Mutating a minibinder against a Methanobrevibacter DUF1064 protein

The target is a DUF1064 domain-containing protein from Methanobrevibacter sp.

Target sequence: MEDWQYKQLKKVKDRLNNINKSIEPSKKKKNIDNRAEKVIWGVLCEKQRVGEIDELYRKVSFPLISTRTYGDKEVRGCKMVVDFLYNDKELGWVAKDVKKYETQEYKIRKKIFLMAYVSTGKLTFIDTNNIVYKKNESR

Starting binder sequence: MSDYEREQQERLRAAARESRRIVAAMLAELDELLAIAEQLDEATGGGDEDVQETIRRIERARRFLEIIRGLQADPDQ

This is the structural model for those sequences.
């Protein structure tokens, strides 16, 4: 590959890495760091194996508010990180969080997430307390 | 509904509009990156593994963001 082609590829890779940082809070899927997460991951993998779910992801970042710069000051944005996202044959898309403690910050993020992603009826959210959130329609 | 509750819902809808804009911008960026990487793939005759892996990474990210976009609220409806 010629030098100019190599430089172009590097720029593409750098720009791609910046996007991935915005949508992936954890880059290592091998580090399941609590036992409840490991158990649920195992259950979901088995469901995928037998065809009950499709498209299984973990540690999914849902963008909420972008990071912005005001003059020289950077103000960090906000995203909701969910432990699992999958497409269930019966429920459709499901986001499931296994975290055990809801800080005030998490509760605020959850409100925004519910409005931005769950209010459509396209996504079911199951929180850390196994409470199910979905659109309040006739289905 | 109290005035406080209405203001909170409007703030949440504004956040929903912002999240849609963020994802749309990332998808547009990925489309540009894919076009460049595909030109590099053609120029190298499909023989550069690093280029081909980069294309696969872009397509994976794009497919993932398309899923996210499909799950987002339309704040106007």
């Amino acid at each position: 590959m010629e030098d100019w082609q190599y430089k172009q590829l590097k720029k593409v890779k750098d720009r791609l890495n910046n996007i991935n940082k915005s949508i992936e809070p954890s880059k290592k899927k091998k580090n399941i760091d609590n036992r409840a997460e490991k158990v649920i991951w195992g259950v979901l993998c088995e469901k995928q194996r037998v065809g009950e779910i499709d498209e299984l992801y973990r540690k999914v970042s849902f963008p909420l508010i972008s990071t912005r710069t005001y003059g020289d000051k950077e103000v960090r944005g906000c995203k909701m990180v969910v432990d699992f996202l999958y497409n269930d044959k019966e429920l459709g898309w499901v986001a499931k969080d296994v975290k055990k403690y809801e800080t005030q910050e998490y509760k605020i993020r959850k409100k925004i997430f519910l409005m931005a992603y769950v209010s459509t009826g396209k996504l079911t959210f199951i929180d850390t307390n196994n409470i199910v959130y979905k659109k309040n329609e006739s289905r | 509904m109290s005035d406080y509750e209405r203001e909170q819902q409007e703030r949440l809808r504004a956040a929903a509009r912002e999240s849609r804009r963020i994802v749309a911008a990332m998808l547009a960026e990925l489309d540009e990156l894919l076009a460049i990487a595909e030109q590099l793939d053609e120029a190298t005759g499909g023989g550069d593994e690093d280029v081909q892996e980069t294309i696969r990474r872009i397509e994976r990210a794009r497919r993932f963001l398309e899923i996210i976009r499909g799950l987002q609220a339309d704040p106007d409806q």

All structures and outcomes described here are computed predictions, and none has been measured experimentally.

1. The first mutant carries A15V and A16M in the binder's first helix, where Ala15 grazes target Leu64 and Ala16 has no steady partner. Predicted binding is unchanged. Val15 reaches target Ile112, and Met16 lies against target Met115 and Ala116, but extra nonpolar contact here seems to add little. The parent sequence, meaning the best design so far, stays as it is.

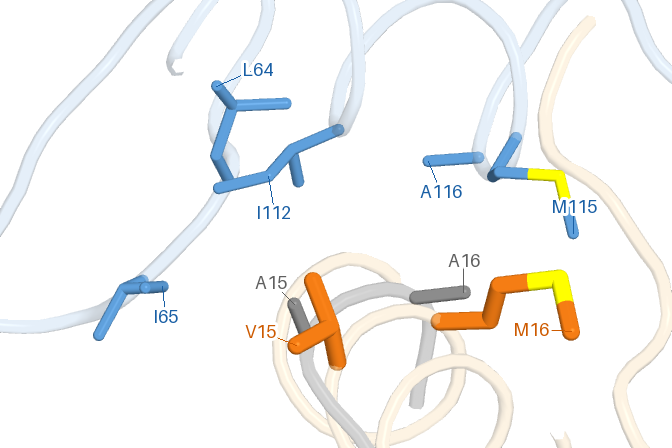
A15V and A16M near target Leu64, Ile112, Met115 and Ala116, with old side chains gray, new ones orange and target residues blue. The close-ups each come from a single predicted structure, whose polar contacts are dashed; a bond that most other predictions lack is treated as absent in the text.

2. L30F alters a first-helix leucine touching target Ile19, while D50E lengthens a second-helix aspartate that meets target Leu9 and pairs with Lys13. Together they leave predicted binding much the same, and neither is kept. Glu50 preserves both interactions. Phe30 adds target Leu16 and Ile23, but binder Met26 loses target Ile19, so the changes may offset each other.

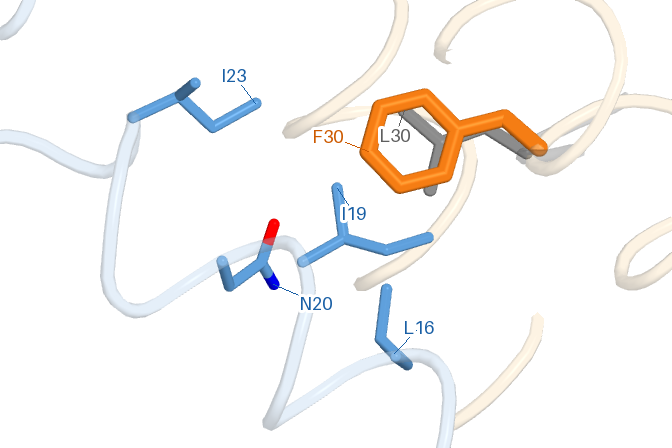
L30F with target Leu16, Ile19, Asn20 and Ile23.

3. A43W enlarges a first-helix alanine that skims target Gln5, and R60Q replaces a second-helix arginine with no steady contact. Predicted binding is unaffected, so the parent sequence stands. Trp43 meets target Trp4, Gln60 finds no partner, and binder Met26 loses target Ile19. The tryptophan pair may be too peripheral to matter.

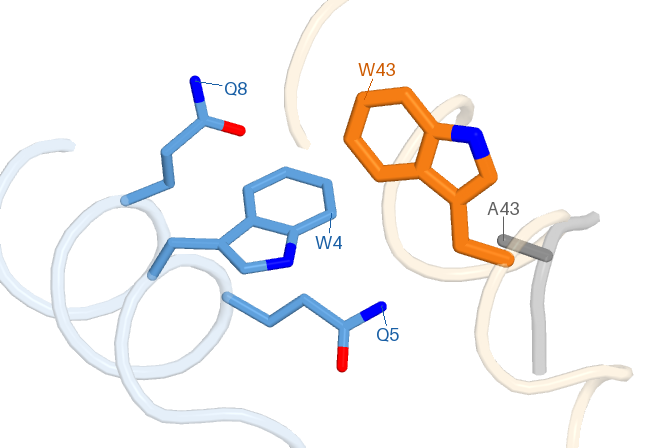
A43W with target Trp4, Gln5 and Gln8.

4. I22F changes a first-helix residue resting on target Pro63, Ile65 and Ser66, and Q72M changes a loop residue hydrogen-bonded to target Tyr117. With predicted binding unchanged, both are dropped. Phe22 loses target Ile65, and Met72 touches target Tyr117 without the hydrogen bond. A new bond from binder Ser19 to the target Leu64 backbone may compensate, as may the separation of binder Arg21 from like-charged target Arg68.

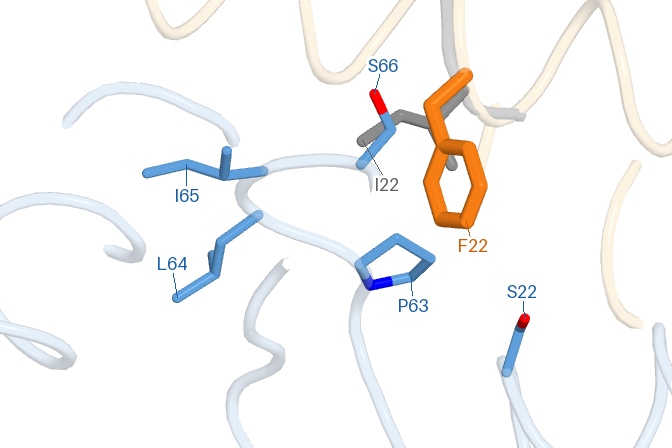
I22F with target Pro63, Leu64, Ile65 and Ser66.

5. E32L replaces a first-helix glutamate that forms a salt bridge with target Arg15. Predicted binding holds steady, and the parent sequence keeps its glutamate. Leu32 only brushes the arginine, which suggests the bridge is dispensable, perhaps because binder Glu29 also pairs with that residue.

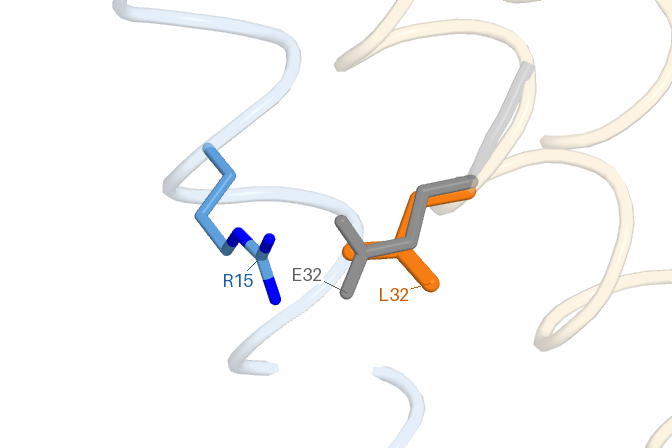
E32L with target Arg15.

6. G70T adds a side chain late in the second helix, where the glycine backbone hydrogen-bonds to target Lys122. No change in predicted binding follows, and glycine stays. Thr70 makes the same bond, consistent with an interaction that needs only the main chain.

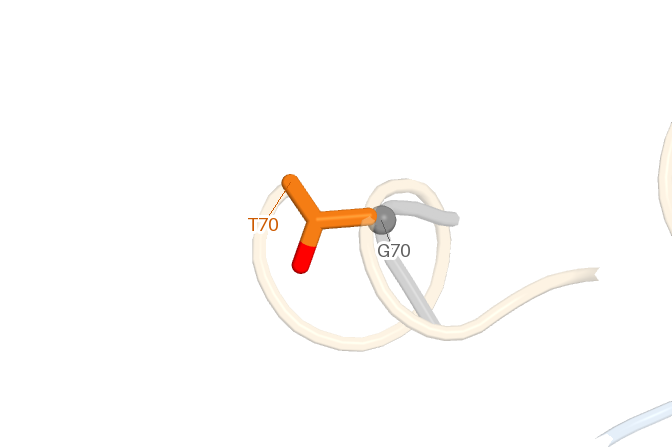
G70T, with no target residue close enough to be drawn.

7. S19A removes the hydroxyl from a first-helix serine in faint contact with target Pro63, Leu64, Ala116 and Tyr117. Predicted binding is improved, and this mutant becomes the parent sequence. Ala19 settles against target Tyr117, although binder Met26 and Asp48 lose target Ile19 and Met1, respectively. Alanine favors helices and is easier to bury than serine, and either property could contribute.

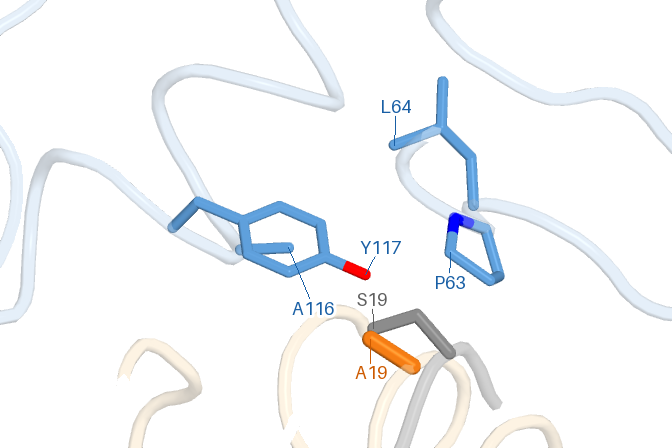
S19A with target Pro63, Leu64, Ala116 and Tyr117.

8. L71R places a charge at the end of the second helix, where leucine lies against target Trp93 and Lys122. Predicted binding is reduced, so leucine remains. Arg71 touches target Trp93 and Leu123 and hydrogen-bonds to the Lys122 backbone. That bond probably cannot repay the cost of drawing a charged group out of water into a largely nonpolar site.

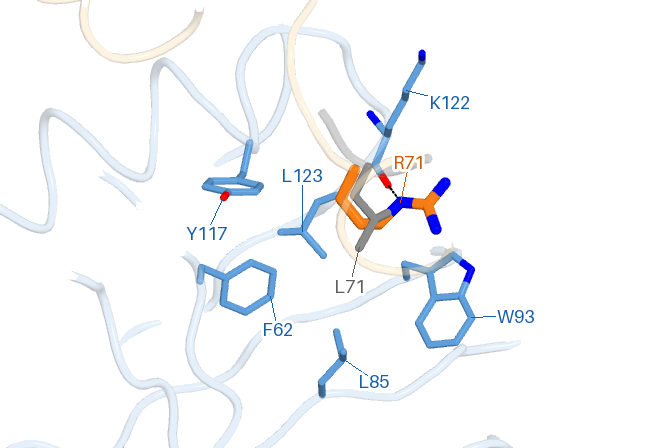
L71R with target Phe62, Trp93, Lys122 and Leu123.

9. M26I and V51L alter one residue in each helix, touching target Ile23 and Leu9, respectively. The mutant matches the parent sequence in predicted binding and is set aside. Ile26 scarcely reaches target Ile19 and Ser22, whereas Leu51 covers target Met1 as well as Leu9. Looser packing at one site may balance closer packing at the other.

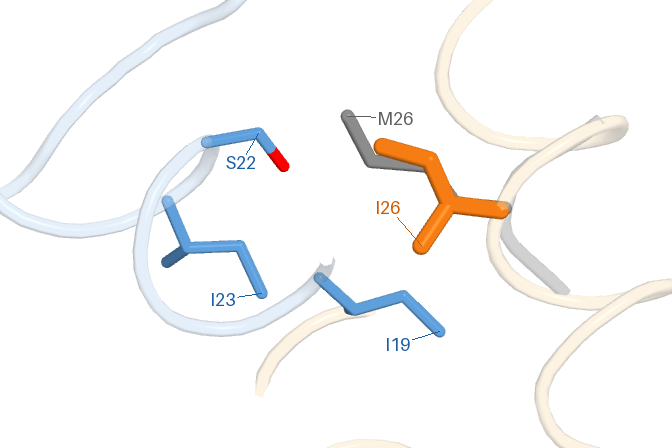
M26I with target Ile19, Ser22 and Ile23.

10. F64L replaces a second-helix aromatic ring that sits against target Ile23, Tyr57 and Val60. The mutation improves predicted binding and is carried forward. Binder Leu64 retains those partners and adds target Glu24, which also gains a salt bridge with binder Arg60. The smaller side chain may let the helix seat more comfortably, even though binder Ala19 and Ile22 lose target Tyr117 and Leu64, respectively.

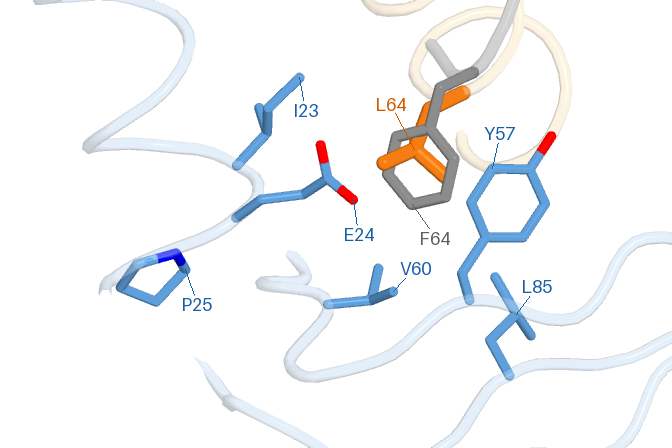
F64L with target Ile23, Glu24, Tyr57 and Val60.

11. R13K changes a first-helix residue with no steady partner, and I68M changes a second-helix residue touching target Phe62. Predicted binding is improved, and both enter the parent sequence. Lys13 stays unengaged, while Met68 spans target Phe62 and Pro63. Binder Ala19 regains target Tyr117, though Met26 and Gln72 of the binder lose contacts. Methionine's flexible reach is a plausible cause, but neither mutation is tested alone.

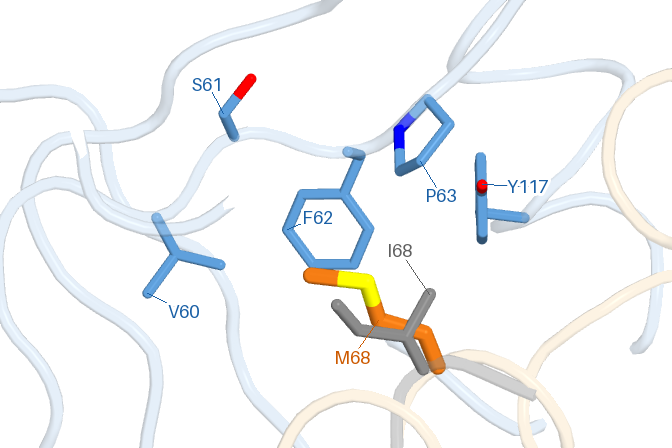
I68M with target Val60, Phe62, Pro63 and Tyr117.

12. L33I shifts the branch point of a first-helix side chain lying against target Val12, Arg15 and Leu16. Predicted binding is unchanged, and leucine stays. Ile33 has the same neighbors, suggesting that either shape fits. Elsewhere, binder Arg21 and Met26 gain contacts while binder Arg60 and Leu64 lose some.

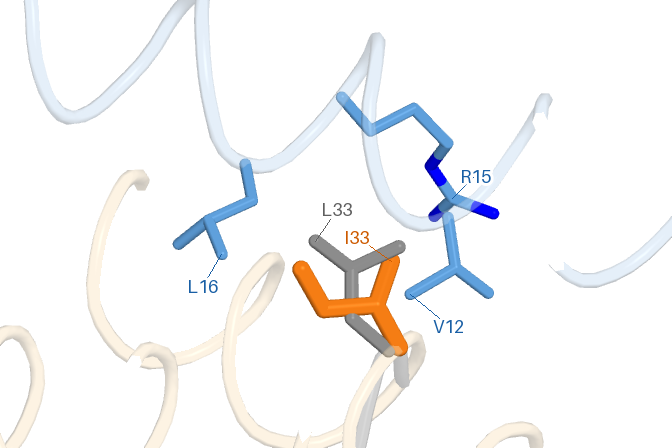
L33I with target Val12, Arg15 and Leu16.

13. E32R reverses the charge of the glutamate paired with target Arg15. The reversal makes no appreciable difference to predicted binding and is not adopted. Arg32 now sits near a like charge, which surrounding water may screen. As with E32L, the salt bridge appears to contribute little.

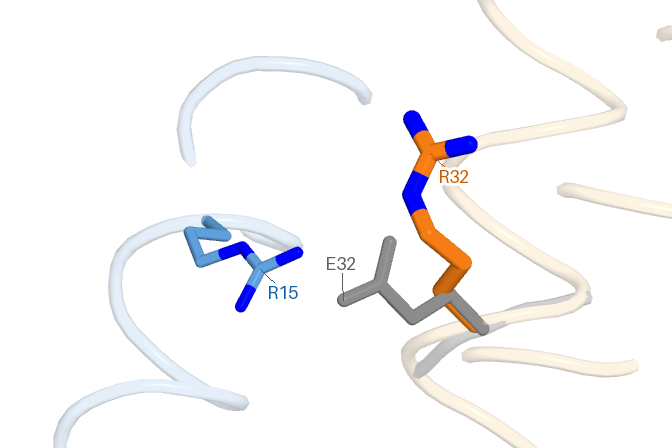
E32R with target Arg15.

14. R60K shortens the second-helix residue that now pairs with target Glu24 and leans on Tyr57. Predicted binding stays level, and arginine is retained. Lys60 holds neither contact, so the Glu24 salt bridge is unlikely to be the main reason for the earlier gain from F64L.

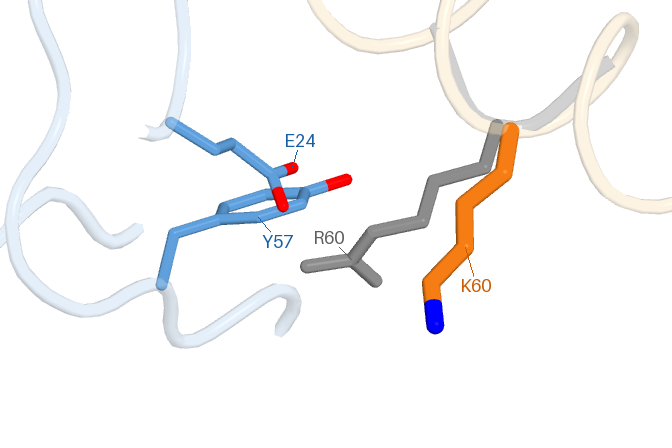
R60K with target Glu24 and Tyr57.

15. L12H alters a first-helix leucine touching target Met115, and L64I alters the second-helix leucine against target Ile23, Glu24, Tyr57 and Val60. The pair leaves predicted binding unchanged and is discarded. His12 adds target Ser119, Ile64 loses target Val60, and binder Ala73 loses its backbone hydrogen bond with target Ala116. Gains and losses may cancel, but their separate effects are unknown.

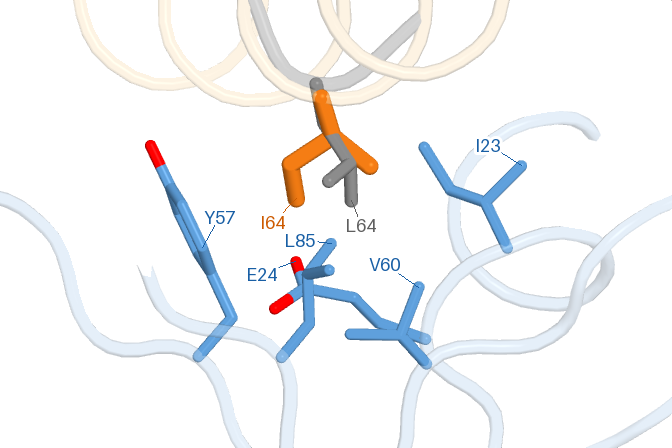
L64I with target Ile23, Glu24, Tyr57 and Val60.

16. A19S restores serine where alanine meets target Tyr117, and L71F enlarges the leucine touching target Trp93, Lys122 and Leu123. Predicted binding is essentially the same, so the parent sequence stands. Ser19 keeps target Tyr117 and forms a backbone hydrogen bond with target Leu64. Phe71 adds target Phe62, Leu85 and Tyr117, while binder Gly70 loses its bond to target Lys122. The ring's wider packing might offset a cost of serine, although this mutant cannot separate the two.

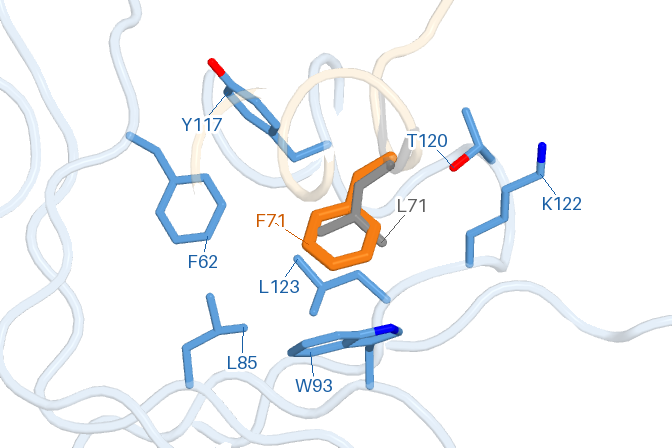
L71F with target Phe62, Leu85, Trp93, Tyr117 and Leu123.

The best design carries R13K, S19A, F64L and I68M, and its predicted binding is greatly improved over the start.

Final binder sequence: MSDYEREQQERLKAAAREARRIVAAMLAELDELLAIAEQLDEATGGGDEDVQETIRRIERARRLLEIMRGLQADPDQ

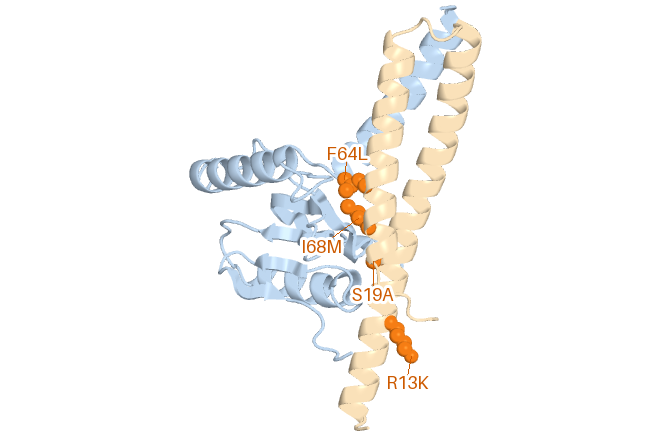
The final complex, with the target pale blue, the binder pale orange and side chains that differ from the start as orange spheres.

The predictions favor a binder whose two helices present well-fitted nonpolar side chains. The clearest preferences are a small alanine at binder position 19, near target Tyr117, and leucine over phenylalanine at 64, against target Ile23, Tyr57 and Val60. Methionine at 68, beside target Phe62 and Pro63, is favored when introduced together with R13K. Position 71 appears to need a hydrophobic side chain against target Trp93, and arginine there is best avoided.

In the modelled complex, binder Leu30, Leu33, Ile36, Leu40, Val51 and Ile58 also line the target's N-terminal helix, and binder Ile22 and Val23 cover target Pro63, though several of these positions are untested. The salt bridges from binder positions 32 and 60 appear optional, and mutants with added bulk at 15, 16, 30 or 43 bring no predicted gain. Overall, the predictions favor refining the fit around target Tyr57, Phe62 and Tyr117 over simply adding contacts.